Client: The target is a type II toxin-antitoxin system HicB family antitoxin from an Actinomycetes bacterium.

Target sequence: MKKQYSVLTHEANFTPPDFGSLLQVGEFDTAEEAIACLKRSIDKQLMESLNDGKTPKEAYDQFSLYGEVPIIDGEPRVYVQPYEYAQKRVKELVHLKVIKKLDDYMYLKEQEELKSRKKTD

Starting nanobody, numbered sequentially along the chain: QVQLQESGGGLVQAGGSLRLSCAASGYTGIIYAMGWYRQAPGKEREFVAAIPYHGRTFYADSVKGRFTISRDNAKNTVYLQMNSLKPEDTAVYYCAAQPVTSSYFDYWGQGTQVTVSS

Modelled complex:
């Protein structure tokens, strides 16, 4: 039996007029699940670029020019503009990455201070 | 099963503008990509512009900066705004569509004539 929604992608690095076939990423009973799948797909691609040291602009450009761009097929119709989502999201992900990185730094610094105190004691 | 109907062609002087439209009907799923091709007498059909579902646009070098493609997903309609027209733009312009189930532009309109006089 066919689920209510499908998430499909295609690679953005194609040469028109050959867009190629879309690939199914998953099937879902609800629009909310399909939207979450679409968002996770974009987040993963943006985070891969950011973790590789790219700037937010470079991460967005990597996604928009060469990435896998998801769409949602199903009724009632659900639309998420992937470029608008990615553009807003990459800024959020940078902020989250910075916060996470700071927390990790503070933990490591605390461990080094504890080791130093043991040596002097 | 996709029916494509072009409109907006005609005769225009060089430097002028035209807006082409192409409405798709007879299909209930997502039309992934819509685009425009053209064919001048004695020449092969050539790519002009395309726009996939989420709106990124693609253009042939010969029309870049002069032509703008857009789409209205609710109406399954694609538009081609043609500015700064040249005699070299004279051709029959064809609308093309690629549903999500297809690997290519499988559906084509009958074409609309654009004639640019000097």
């Amino acid at each position: 039996m066919k689920k209510q929604y499908s998430v499909l992608t295609h690679e953005a690095n194609f040469t028109p007029p050959d867009f190629g076939s879309l690939l199914q990423v998953g099937e879902f009973d609800t629009a909310e699940e399909a939207i979450a799948c679409l968002k996770r797909s974009i987040d993963k691609q943006l985070m891969e670029s950011l973790n590789d040291g790219k700037t937010p602009k470079e991460a967005y450009d990597q996604f928009s020019l060469y990435g896998e761009v998801p769409i949602i097929d199903g009724e009632p119709r659900v639309y998420v503009q992937p470029y608008e989502y990615a553009q807003k999201r990459v800024k959020e992900l940078v902020h989250l990455k910075v916060i996470k990185k700071l927390d990790d730094y503070m933990y490591l610094k605390e461990q080094e201070e504890l080791k130093s105190r043991k040596k002097t004691d | 099963q996709v029916q494509l109907q072009e409109s907006g062609g005609g005769l225009v002087q060089a430097g002028g503008s035209l807006r082409l439209s192409c409405a798709a009907s007879g299909y209930t799923g997502i039309i992934y990509a819509m685009g425009w091709y053209r064919q001048a007498p004695g020449k092969e059909r050539e790519f002009v512009a395309a726009i996939p579902y989420h709106g990124r646009t693609f253009y042939a070098d010969s029309v870049k900066g002069r032509f703008t493609i857009s789409r209205d997903n609710a109406k399954n309609t694609v538009y081609l705004q043609m500015n700064s027209l040249k005699p070299e733009d004279t051709a029959v312009y064809y609308c093309a569509a690629q549903p999500v189930t297809s690997s290519y532009f499988d559906y084509w309109g009958q074409g609309t004539q654009v004639t640019v006089s000097s």

Consultant: Every structure and outcome here comes from a prediction model, not from measurement.

Client: The first trial is S103K, in the binder's CDR3, where the serine hydrogen-bonds to target S21. What happens?

Consultant: It is predicted to impair binding, so the starting design remains the reference, our best so far. The lysine loses that bond and only grazes target residues D18 to S21. It may be too long to settle against this loop.

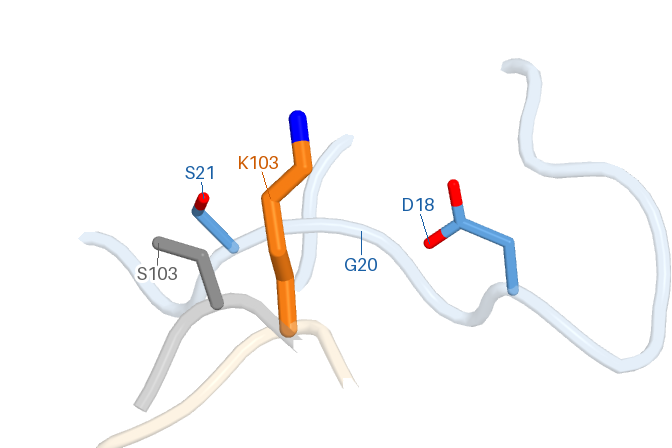
S103K near target D18, G20 and S21, with the old side chain gray, the new one orange and target residues blue. The close-ups each come from a single predicted structure, whose polar contacts are dashed; the text goes by what most predictions agree on, which may be fewer bonds.

Client: R56 in CDR2 lies against target L65 and Y83 and hydrogen-bonds to the L65 backbone. What about R56W?

Consultant: The modelled interaction gets much weaker, and no reliable binding arrangement emerges. A rigid, bulky ring probably cannot reach the backbone as the flexible arginine does.

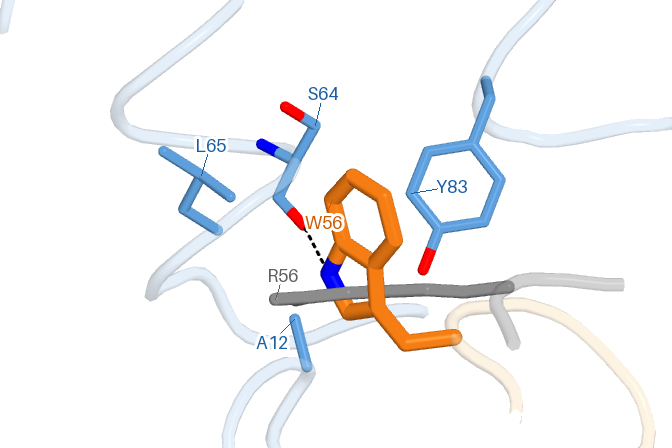
R56W with target A12, S64, L65 and Y83.

Client: T28 in CDR1 only brushes target E75 and R77. How does T28D fare?

Consultant: It is predicted to destabilize the complex severely, leaving the binder's placement uncertain. Such light contacts do not explain that, though repulsion from E75 or a change in CDR1 shape might.

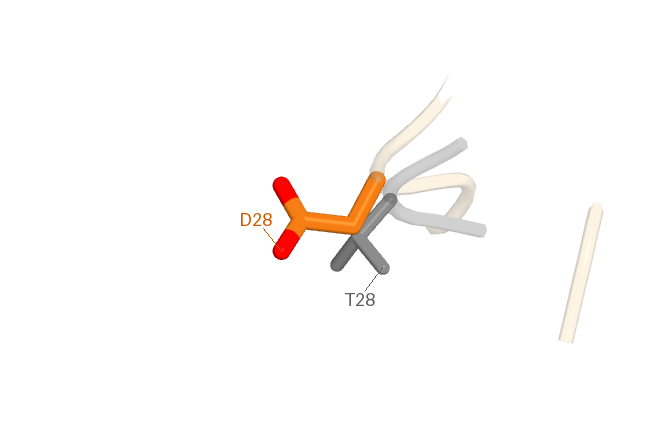
T28D, with no target residue close enough to be drawn.

Client: F58 in CDR2 rests against target F14, P16 and F19. What does F58Y do?

Consultant: This replacement is predicted to be beneficial and joins the reference. Tyrosine keeps the same partners, and the backbone of binder H54 gains a hydrogen bond to target Y79. The ring still suits this nonpolar patch, but no new contact at position 58 accounts for the gain.

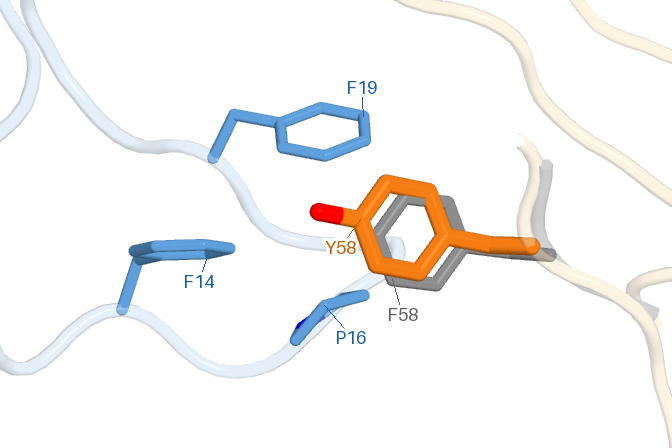
F58Y against target F14, P16 and F19.

Client: Next is V100I in CDR3, where the valine touches target L8 and L22.

Consultant: The modelled interaction gets weaker. Isoleucine keeps those contacts and also reaches target I71 and D73, but binder F105 leaves target F19, and hydrogen bonds shift around binder H54 and R56. The extra bulk may nudge the binder out of its fit.

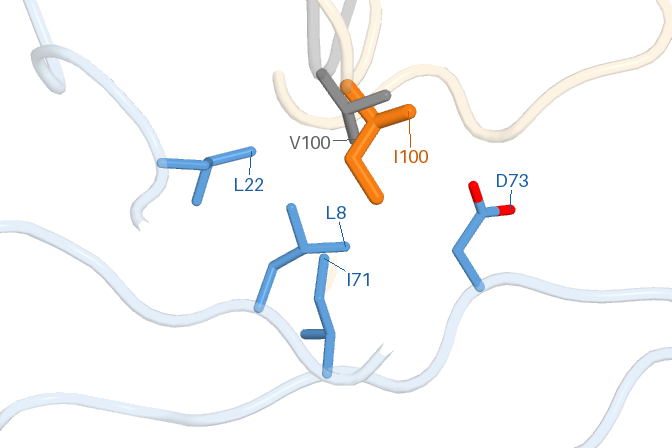
V100I among target L8, L22, I71 and D73.

Client: P52 in CDR2 sits against target F19. What comes of P52L?

Consultant: It is predicted to stabilize the complex, so the reference now carries F58Y and P52L. Leucine still contacts F19, and binder R56 gains hydrogen bonds to the backbone of target F63 and G67. Binder Y32 loses F19, and the H54 backbone loses its bonds to target Y79 and Q81. Removing the rigid proline may let CDR2 settle more favorably.

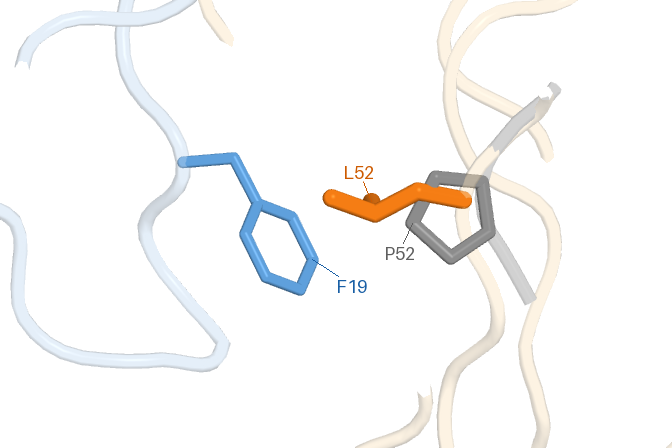
P52L beside target F19.

Client: In that reference, Y32 of CDR1 contacts target H10, L22 and I71. What about Y32R?

Consultant: It is predicted to be strongly deleterious, and the binder finds no dependable position. A charged side chain is probably a poor substitute for a ring on this largely nonpolar surface.

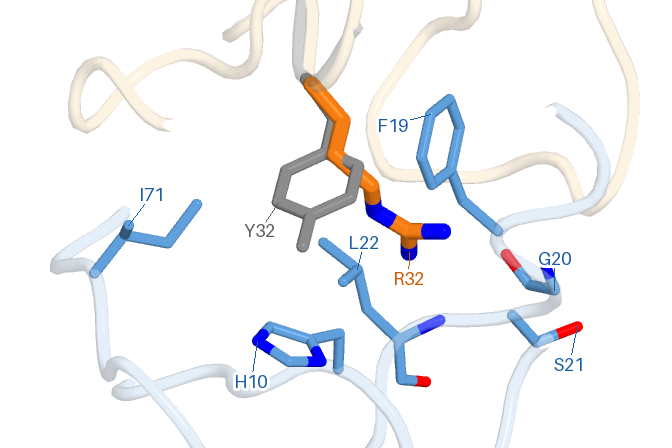
Y32R laid onto the earlier design's pose, with target H10, F19, G20, S21, L22 and I71.

Client: F105 in CDR3 also leans on target F19. How does F105V turn out?

Consultant: The replacement is predicted to impair binding. Valine loses F19 and only skims target P17, while binder V100 comes away from target L8. It seems too short to do the ring's job.

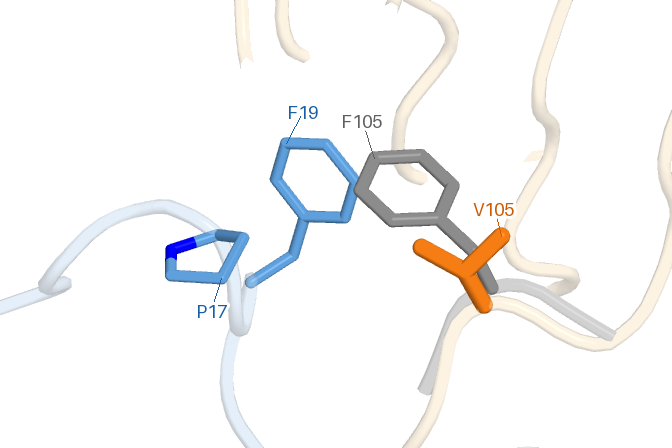
F105V near target P17 and F19.

Client: Y53 in CDR2 lies against target I71 and Y79. What follows from Y53L?

Consultant: The modelled interaction becomes far weaker. Leucine loses I71 and hardly reaches Y79. Binder Y32 also loses I71, V100 trades target L8 for I71, and R56 gains a bond to target Y83. The broad ring probably fills a space that leucine cannot.

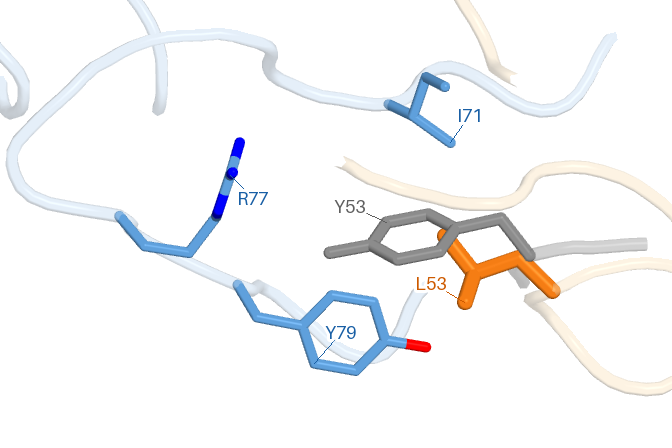
Y53L with target I71, R77 and Y79.

Client: G29 in CDR1 has only a faint contact with target R77. And G29A?

Consultant: That is predicted to destabilize the complex greatly. Alanine touches R77 just as faintly, so the contacts offer no explanation. The loop may need a backbone shape that glycine adopts more easily.

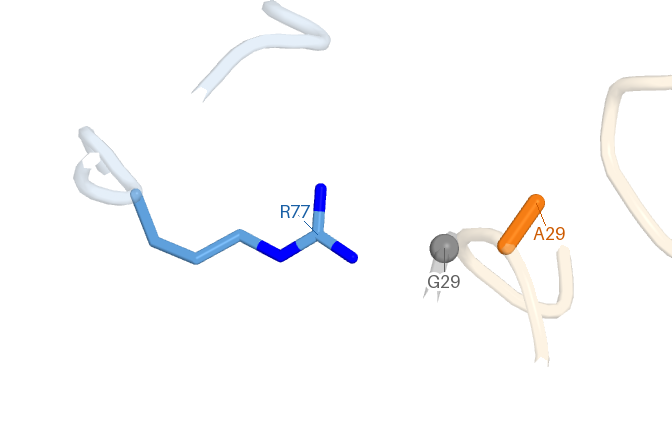
G29A near target R77.

Client: Its neighbor I30 rests on target D73 and R77. What does I30N give?

Consultant: It is predicted to impair binding severely, with no trustworthy placement of the binder. Although both partners are charged, isoleucine probably packs against their carbon portions, which a polar asparagine would do poorly.

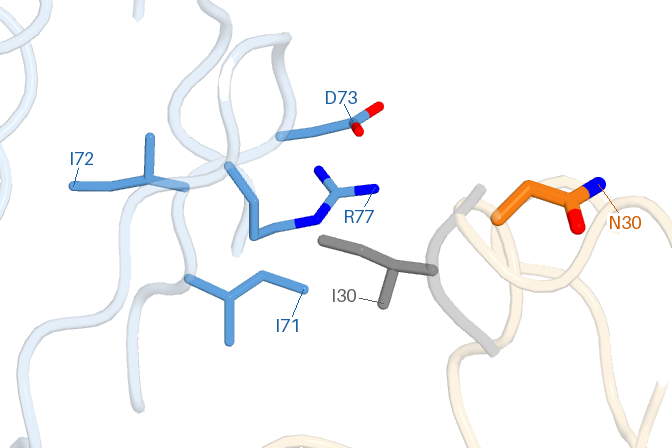
I30N laid onto the earlier design's pose, with target I71, I72, D73 and R77.

Client: Binder R56 now hydrogen-bonds to the backbone of target F63, S64 and G67. What about R56L?

Consultant: A deleterious effect is predicted. Leucine cannot make those bonds and merely grazes target S64 and Y83, while binder Y32 loses target I71. Together with the tryptophan result, this suggests the site favors a long, flexible hydrogen-bond donor.

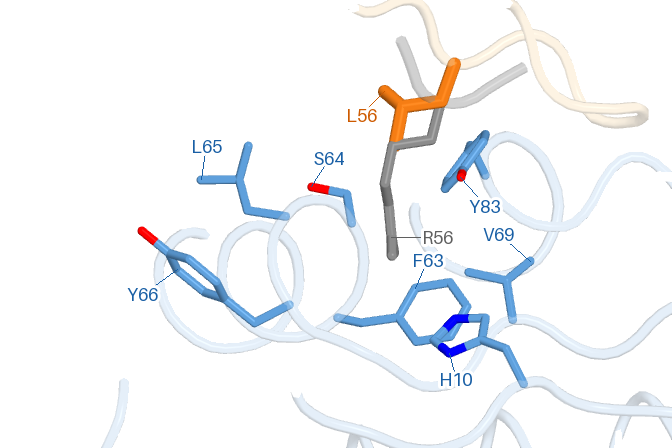
R56L with target H10, F63, S64, L65, Y66, V69 and Y83.

Client: Q98 in CDR3 hydrogen-bonds to the backbone of target G20. How does Q98Y do?

Consultant: The modelled interaction weakens sharply. Tyrosine gives up that bond and lies against target F19. Binder F47 gains target P16, but L52 loses F19 and S103 loses its bond to target S21. The new ring likely crowds a surface already well covered.

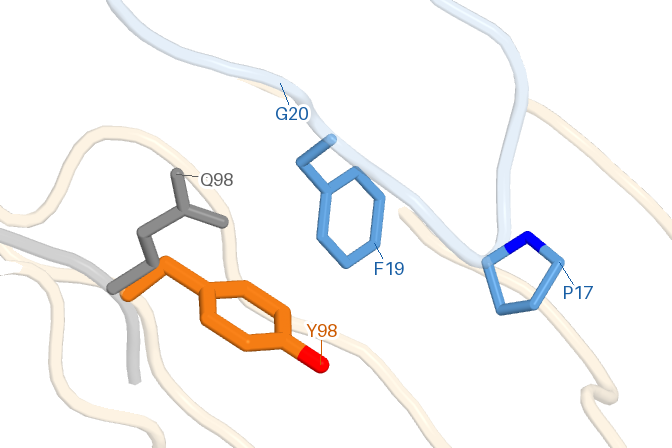
Q98Y with target P17, F19 and G20.

Client: Back at binder S103, with its hydrogen bond to target S21, what does S103N do?

Consultant: It is predicted to destabilize the complex. Asparagine still bonds to S21, so that bond alone is not enough. As with lysine, the larger size may be the trouble.

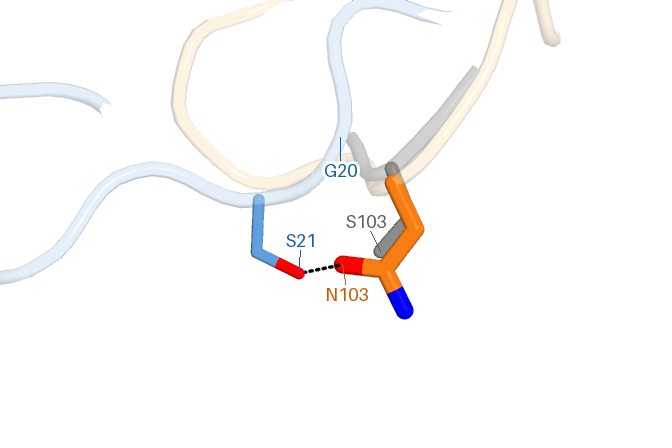
S103N beside target G20 and S21.

Client: Binder Y58 covers target F14, P16 and F19. What is the outcome of Y58R?

Consultant: The prediction is a large deleterious effect. Arginine keeps P16 and hydrogen-bonds to the F14 backbone, but loses the packing against F14 and F19. Binder Y32 gains a bond to target H10 and loses I71. New hydrogen bonds apparently do not make up for the missing aromatic ring.

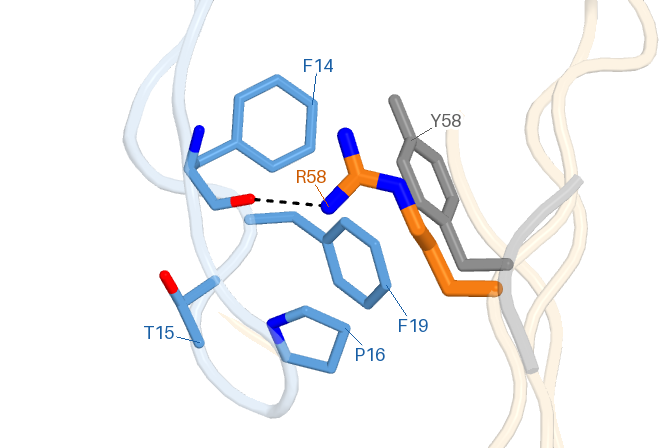
Y58R with target F14, T15, P16 and F19.

Client: What about Y32L, replacing the binder tyrosine that touches target H10, L22 and I71?

Consultant: It is predicted to impair binding greatly. Leucine holds only L22, and binder R56 loses its bonds to target F63 and G67. Binder F47 shifts from target P17 to P16, and H54 picks up target H10 and Q81. Nonpolar character alone seems insufficient.

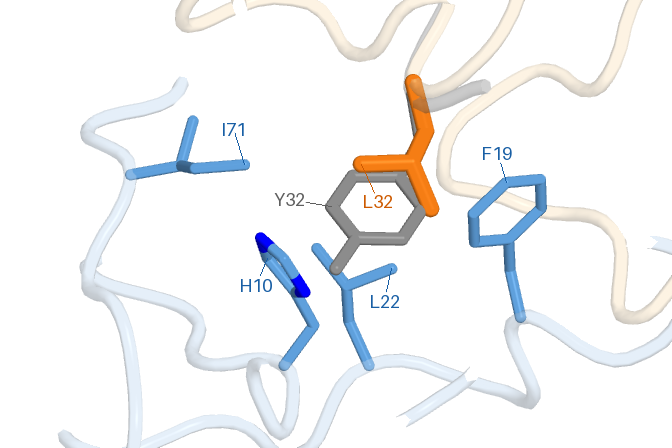
Y32L with target H10, F19, L22 and I71.

Client: The next trial is S103D, again replacing the binder serine that bonds to target S21.

Consultant: Here the modelled interaction gets much weaker, and the binder's position is unresolved. Aspartate adds both size and negative charge, possibly an unwelcome combination close to the target's backbone oxygens and D18.

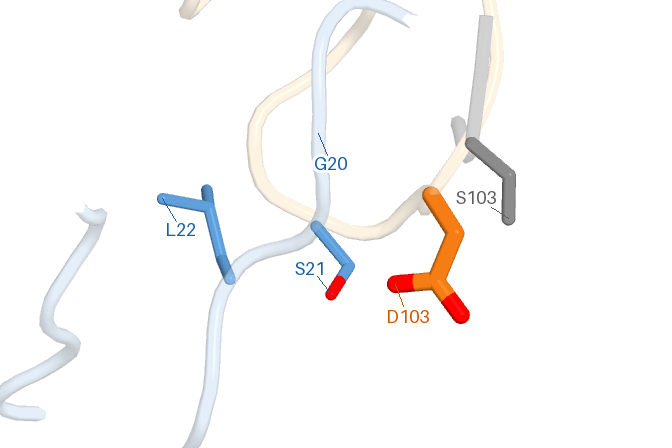
S103D with target G20, S21 and L22.

Client: And Y32M, in place of the binder ring against target H10, L22 and I71?

Consultant: Methionine is predicted to destabilize the complex markedly. It keeps H10 and L22 but misses I71, and binder R56 again loses its bonds to target F63 and G67. All the replacements tried here remove the ring, suggesting that its broad, flat shape matters.

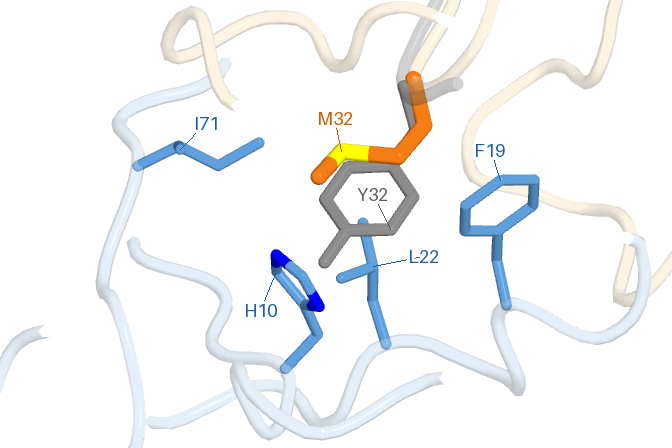
Y32M with target H10, F19, L22 and I71.

Client: What about S103A, which removes the binder hydroxyl that bonds to target S21?

Consultant: It is predicted to be neutral, and the reference keeps its serine. Alanine rests against S21 without the bond. Since lysine, asparagine and aspartate all fare worse, small size appears to matter more than hydrogen bonding here.

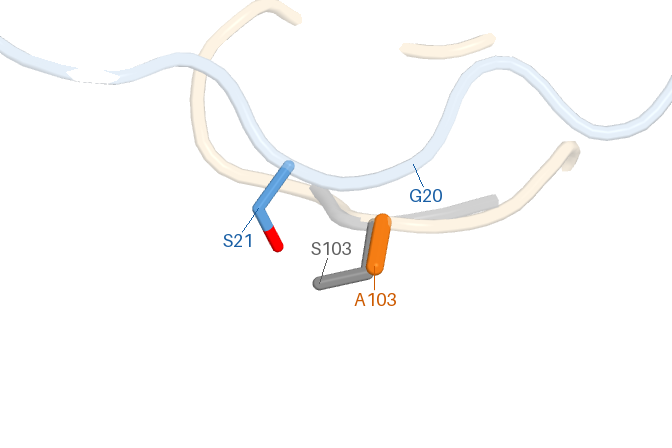
S103A beside target G20 and S21.

Client: Which design is best overall?

Consultant: The one carrying F58Y and P52L. It is predicted to improve binding greatly over the start, although confidence in its modelled interface is only moderate.

Final sequence: QVQLQESGGGLVQAGGSLRLSCAASGYTGIIYAMGWYRQAPGKEREFVAAILYHGRTYYADSVKGRFTISRDNAKNTVYLQMNSLKPEDTAVYYCAAQPVTSSYFDYWGQGTQVTVSS

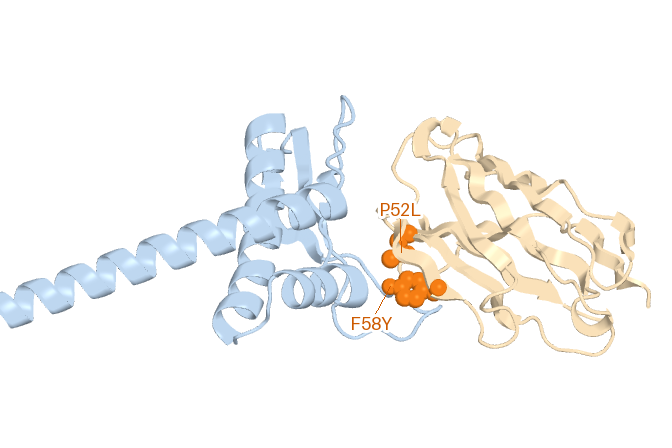
The whole final complex, with the target pale blue, the binder pale orange and the side chains that differ from the start as orange spheres.

Client: So what does this target want from a binder?

Consultant: The predictions favor nonpolar cover around target F19, supplied by binder A33, A50, L52, Y58 and F105. Leucine is preferred to proline at 52, and aromatic rings at 58 and 105, with tyrosine the best tried at 58. Along target L8, H10, L22, I71 and Y79, they favor the binder's tyrosines at 32 and 53 and a compact valine at 100. Binder H54, Y37 and F47 also contact the target, but no trial tests them.

For polar contacts, they favor binder R56 reaching the target backbone at F63, S64 and G67, and Q98 reaching it at G20. Position 103 does best small, as serine or alanine, and CDR1 does best keeping T28, G29 and I30.

They argue against removing the aromatic rings, adding bulk at 98, 100 or 103, and introducing charge at 28, 32, 58 or 103. Extra contacts are no guarantee of a better prediction when a replacement disturbs its neighbors.